Student: The target is a Bacteroidales helix-turn-helix regulatory protein of the AraC family, with this sequence: MIKDNATEAVMRELNASYGIMTFDELLALTGYSPVELASAIGVLTAERKIQIRVNCLLDFPSGRHSCKELLFMRFRKLVSIHFMQHREVDFYASKLCISPKHLSTSVKTTSGRTVREWIRDAVIEEMKYHLLHSGQSVKELAARFNFPNISCFGKYFKTQTGMSPKTYRMSGEDVNLIVKSKK

The starting design is a 67-residue minibinder: PRVVPALTPEERARVEREMLAQFEAYLAWLRRRRYPDPDAIVRAAVEGGMRHFDAVARGEAEAVEPD

Predicted complex (target, then binder):
Amino acid sequence: MIKDNATEAVMRELNASYGIMTFDELLALTGYSPVELASAIGVLTAERKIQIRVNCLLDFPSGRHSCKELLFMRFRKLVSIHFMQHREVDFYASKLCISPKHLSTSVKTTSGRTVREWIRDAVIEEMKYHLLHSGQSVKELAARFNFPNISCFGKYFKTQTGMSPKTYRMSGEDVNLIVKSKK
Amino acid sequence: PRVVPALTPEERARVEREMLAQFEAYLAWLRRRRYPDPDAIVRAAVEGGMRHFDAVARGEAEAVEPD
């Protein structure tokens, strides 16, 4: 594929992916260097043509999408806002004024992933970030993420990652970034 | 396009801080992924954004309202 410039390549790949890409995905698909791609992302962000969201997702502003794409983007935005306090499918379906079944079908069809997977991935990536970077205790994080106690927080994290929060913090493993969008 | 004054040093410093804040978590992520010279990568992103704001100041692009 012939690529005219990095900003055009980013926009092309976002269009092809229903407006949701990670930095790693863009590197693999565009073939630009990290510096070139980052420069393009900076330009597009300043122009308000894209934004950085939870999990380093790049996204379009509203206004150019099919009804299914719009529902999925609204879902993703609601997840980015509420995921620390609300992890139930019913909460998001209610906010979108549709049934949980309708939301589940639409998200799976549009993205290839379930509603639960999208919510879980946002929660886990934010937990990983804070475990490595915030300095907060596991007890403080359990409260911050609205878990009833440390045990519930630890179980949730271990079930999804295979390790306890304490073990993860001590390991210092590489973590995908979670970047909260600002509008 | 109309020519407008370049950003003042104070305005430029403020805009750069705002851009850096937007990319702070991105810098941490790049370090974890072991990309060569992650500070250069973030600097490129900030400089990319600054090019847009400089063009707005020169009247070569339109301002886009934040938030």

Where do they meet?

Tutor: The binder uses two helices and nearby loops. They cover target Phe23, Asp24 and Leu27, a helical stretch from Pro34 to Glu47, and a strand carrying Ile52 and Cys56. The structures, and each mutation's effect on binding, are computed rather than measured.

Student: What does R32E do to the binder?

Tutor: Arg32, in helix 1, has no stable contact with the target, and predicted affinity is about unchanged. Glutamate finds no partner either, which probably explains why reversing the charge matters little.

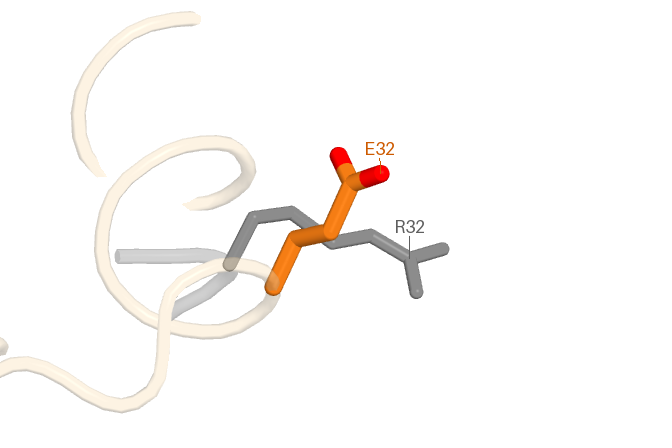
R32E is shown with the old side chain gray and the new one orange; target residues, blue in close-ups, are too distant to appear here. Here and below, any dashes link polar atoms that lie close in one sampled model; only those that persist from model to model count as bonds in the text.

Student: And R33I/F53G?

Tutor: Binder Arg33, in helix 1, forms a salt bridge with target Asp24, while Phe53, in helix 2, rests against target Ala46. The mutant ranks worse. It cannot be placed reliably on the target, so its contacts are unknown. Losing the charge pair, losing the ring or putting flexible glycine in a helix could each contribute.

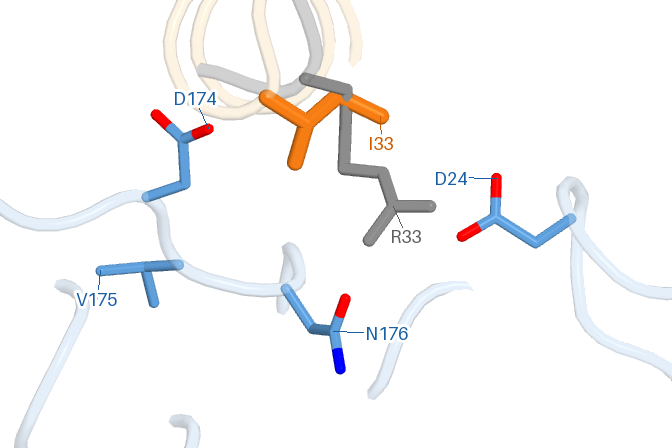
R33I is overlaid on the earlier pose, with target Asp24, Asp174, Val175 and Asn176.

Student: What about A25L?

Tutor: Ala25, in binder helix 1, makes no lasting target contact. The ranking hardly moves. Leucine only grazes target Cys56, apparently too lightly to matter.

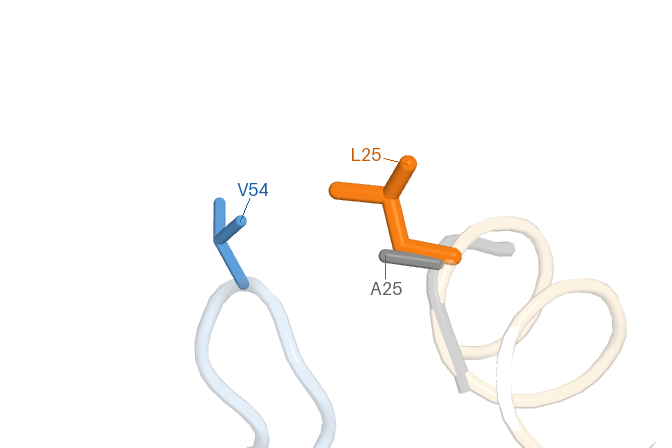
A25L appears beside target Val54.

Student: How does L27V/D67E fare?

Tutor: Binder Leu27, in helix 1, has no regular partner on the target, and Asp67, at the binder's tail, just brushes target Arg48. The pair is computed to be roughly neutral. The binder shifts, but neither new residue engages the target.

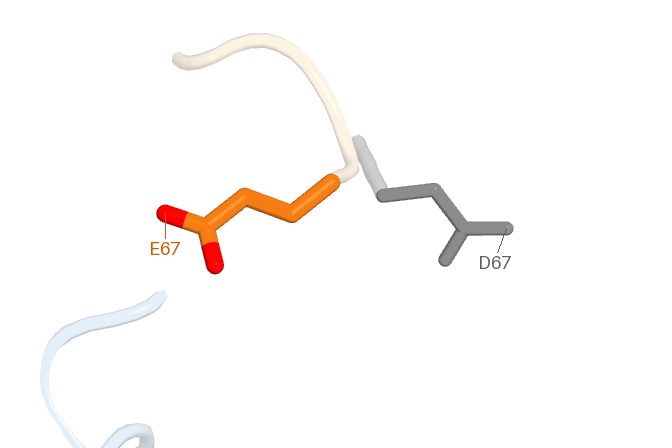
D67E is shown with no target residue near enough to draw.

Student: Suppose the mutant is A25L/Y35F.

Tutor: Ala25 has no contact to lose, but Tyr35, in the loop between the binder's helices, lies against target Phe23 and Leu27 and hydrogen-bonds to Asp24. Predicted affinity stays about level. Leu25 again skims target Cys56, and Phe35 touches all three of the tyrosine's partners without the hydrogen bond. The ring may matter more than its hydroxyl.

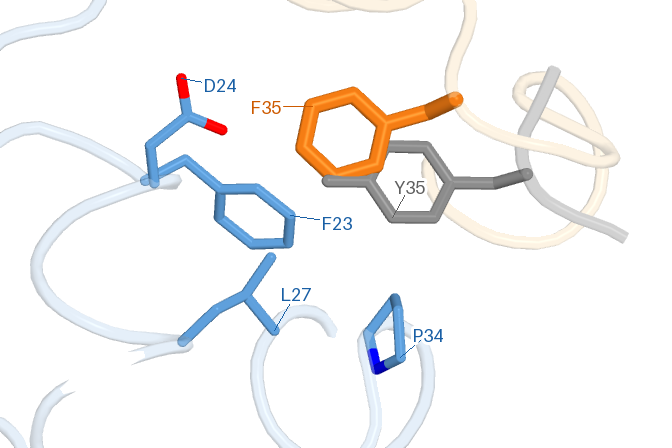
Y35F is shown among target Phe23, Asp24, Leu27 and Pro34.

Student: What happens with D67Q?

Tutor: This removes a charge from the binder's tail, where Asp67 lightly meets target Arg48, and brings no clear predicted gain or loss. Glutamine makes only glancing contact with target Pro61 and Ser62, suggesting a peripheral position. The starting design remains the running best.

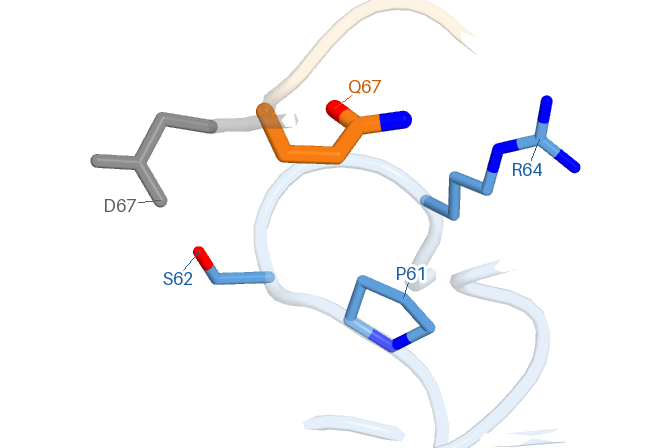
D67Q appears with target Pro61, Ser62 and Arg64.

Student: And Y26L?

Tutor: Tyr26, in binder helix 1, leans on target Phe23. Predicted affinity rises, making this mutant the running best. The binder resettles, with Leu26 touching both target Phe23 and Cys56. A smaller, wholly nonpolar side chain may fit between them more comfortably.

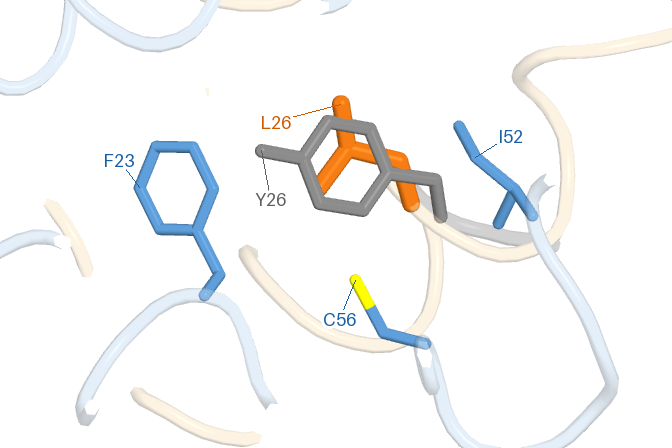
Y26L is shown with target Phe23, Ile52 and Cys56.

Student: With Leu26 in place, what does L30Y do?

Tutor: Binder Leu30, one turn along, also meets target Phe23. The result is a large predicted loss. Tyrosine still reaches that ring, but the binder moves and its Tyr35 loses contact with it. The extra bulk probably crowds this shared patch, and Leu30 stays.

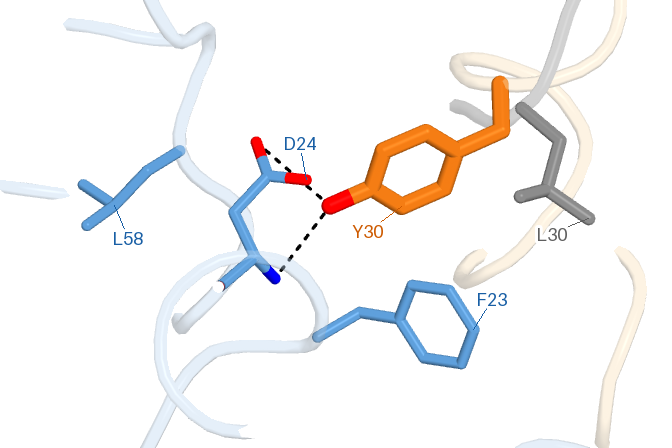
L30Y appears with target Phe23, Asp24 and Leu58.

Student: How about V15L/W29Y?

Tutor: Both are in binder helix 1. Val15 has no consistent target contact, while Trp29 touches target Phe23, Asp24, Asn55 and Cys56. The pair is computed to be favorable and joins Y26L in the running best. Leu15 remains off the interface. Tyr29 gives up Asn55, keeps the other contacts and adds a hydrogen bond to Asp24, while binder Met19 now reaches target Gly42. The hydrogen bond is a plausible cause, but neither mutation is tested alone.

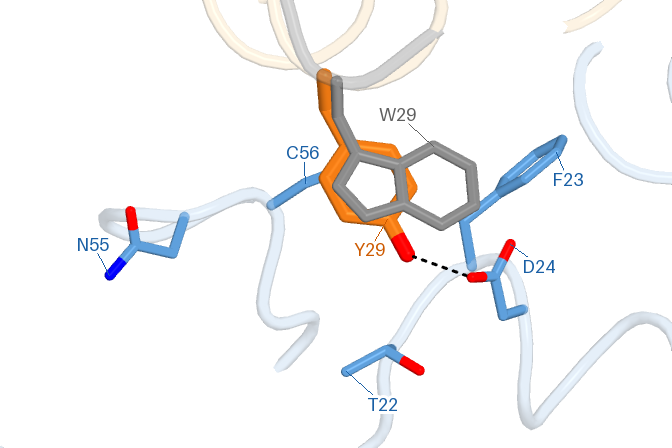
W29Y is shown with target Thr22, Phe23, Asp24, Asn55 and Cys56.

Student: The binder has its own Phe23. What does F23Y do?

Tutor: That helix 1 ring sits against target Gly42, Thr45 and Ile52. Predicted affinity falls. Tyr23 retains only Ile52, and binder Met19 loses target Gly42 and Ala46. The added hydroxyl may be hard to accommodate in a snug spot without a hydrogen-bond partner.

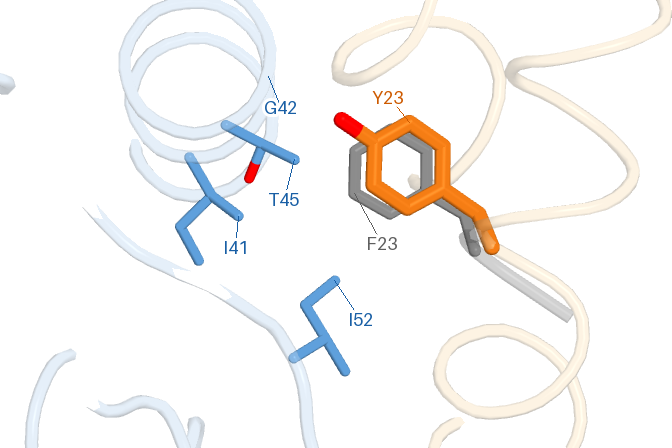
Binder F23Y appears with target Ile41, Gly42, Thr45 and Ile52.

Student: What about A44T/R51K, in binder helix 2?

Tutor: Ala44 touches target Val35, and Arg51 hydrogen-bonds to target Ser39. This mutant ranks far worse. Thr44 still meets Val35, but Lys51 has no steady partner and the binder shifts. Its Ile41 loses target Pro34, and its His52 and Phe53 lose target Ala46. New contacts, from binder Phe23 to target Ile41 and from His52 to target Val43 and Glu47, evidently don't compensate. Branched threonine may unsettle the helix, though lysine could share the blame.

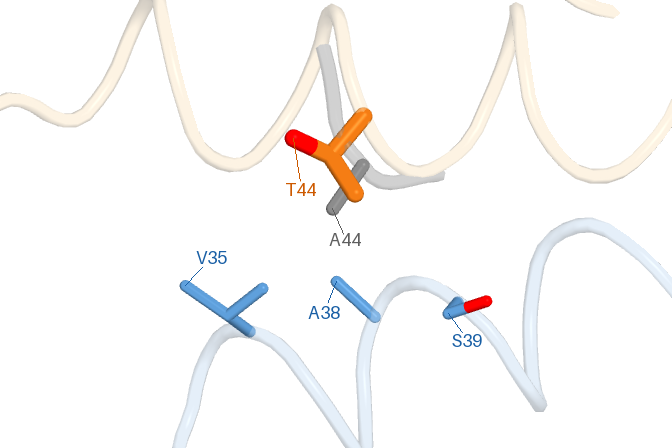
A44T is shown with target Val35, Ala38 and Ser39.

Student: And M19W?

Tutor: Met19, in binder helix 1, lies over target Gly42 and Ala46. The mutation is computed to be unfavorable. Tryptophan keeps both and adds target Thr45, but the binder moves and its Phe23 loses Gly42. The rigid ring seems to take space at its neighbor's expense.

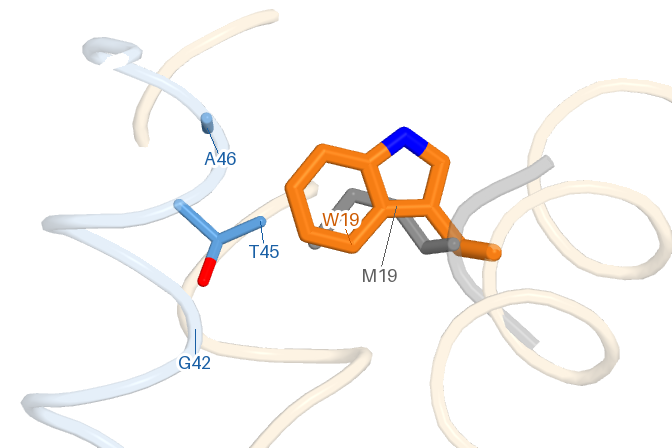
M19W appears with target Gly42, Thr45 and Ala46.

Student: Where does Y35H/R51M rank?

Tutor: In the running best, Tyr35 touches target Phe23, Leu27 and Pro34 and hydrogen-bonds to Asp24, while binder Arg51 bonds to target Ser39. The mutant ranks about the same and is not carried forward. His35 keeps the Phe23 contact and the Asp24 bond, and Met51 has no stable contact. The Ser39 bond therefore looks dispensable here, which points toward threonine as the trouble in A44T/R51K without proving it.

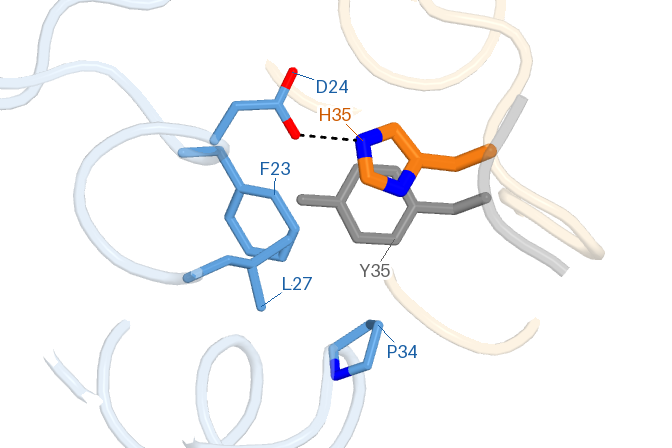
Y35H is shown with target Phe23, Asp24, Leu27 and Pro34.

Student: What comes of A45R?

Tutor: Ala45, in binder helix 2, nestles against target Ala38. Predicted affinity falls sharply, and no dependable bound arrangement emerges. Two facing alanines let helices approach closely, so there is probably no room for a long, charged side chain.

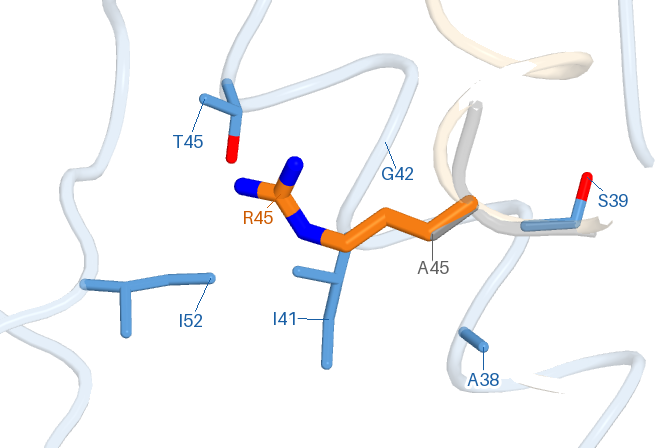
A45R is overlaid on the earlier pose, with target Ala38, Ser39, Ile41, Gly42, Thr45 and Ile52.

Student: What does A25L do in the present running best?

Tutor: Binder Ala25 still has no steady target partner. This time there is a predicted gain, and the mutation is kept. Leu25 lies against target Ile52 and Arg53. Binder Gln22 now touches target Thr45 and Gln51 and hydrogen-bonds to the backbone of Ile52, although binder Met19 loses target Gly42 and Leu26 loses target Cys56. Since A25L was neutral earlier, the intervening mutations may have positioned helix 1 so that leucine can settle onto the strand.

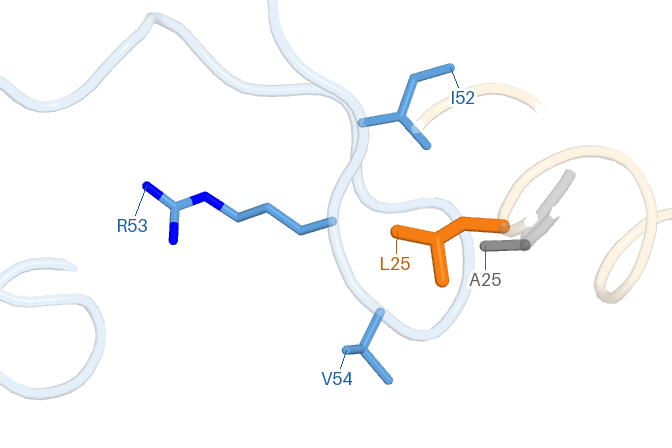
A25L appears with target Ile52, Arg53 and Val54.

Student: Which design is best overall?

Tutor: The one carrying V15L/A25L/Y26L/W29Y. It ranks far better than the start, and its interface is predicted with confidence. Its sequence is: PRVVPALTPEERARLEREMLAQFELLLAYLRRRRYPDPDAIVRAAVEGGMRHFDAVARGEAEAVEPD

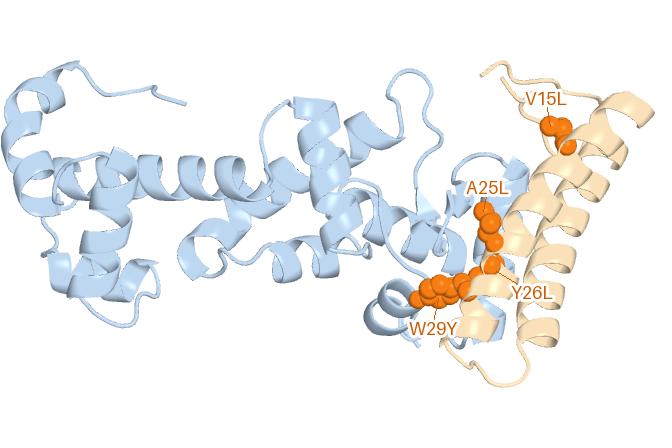
The whole final complex shows the target in pale blue and the binder in pale orange, with side chains that differ from the start as orange spheres.

Student: So what does this target want from a binder?

Tutor: The predictions favor a close-fitting nonpolar cluster around target Phe23: leucine rather than tyrosine at binder positions 26 and 30, with rings at 29 and 35. Target Asp24 takes a salt bridge from binder Arg33 and hydrogen bonds from Tyr29 and Tyr35, though position 35 appears to tolerate phenylalanine or histidine.

Along the target strand, they favor binder Leu25, given the other helix 1 mutations, with Gln22 bonding to the backbone. Against the target helix, they favor binder Met19 and Phe23, and alanine at 45 and probably 44. Binder Ile41, His52 and Phe53 also cover that helix in the model, though their individual contributions are untested.

The main thing to avoid is extra bulk at binder positions 19, 23, 30 and 45, and probably 44, along with removing Arg33 and Phe53 together. The mutations tried at binder positions 27, 32 and 67 make little predicted difference.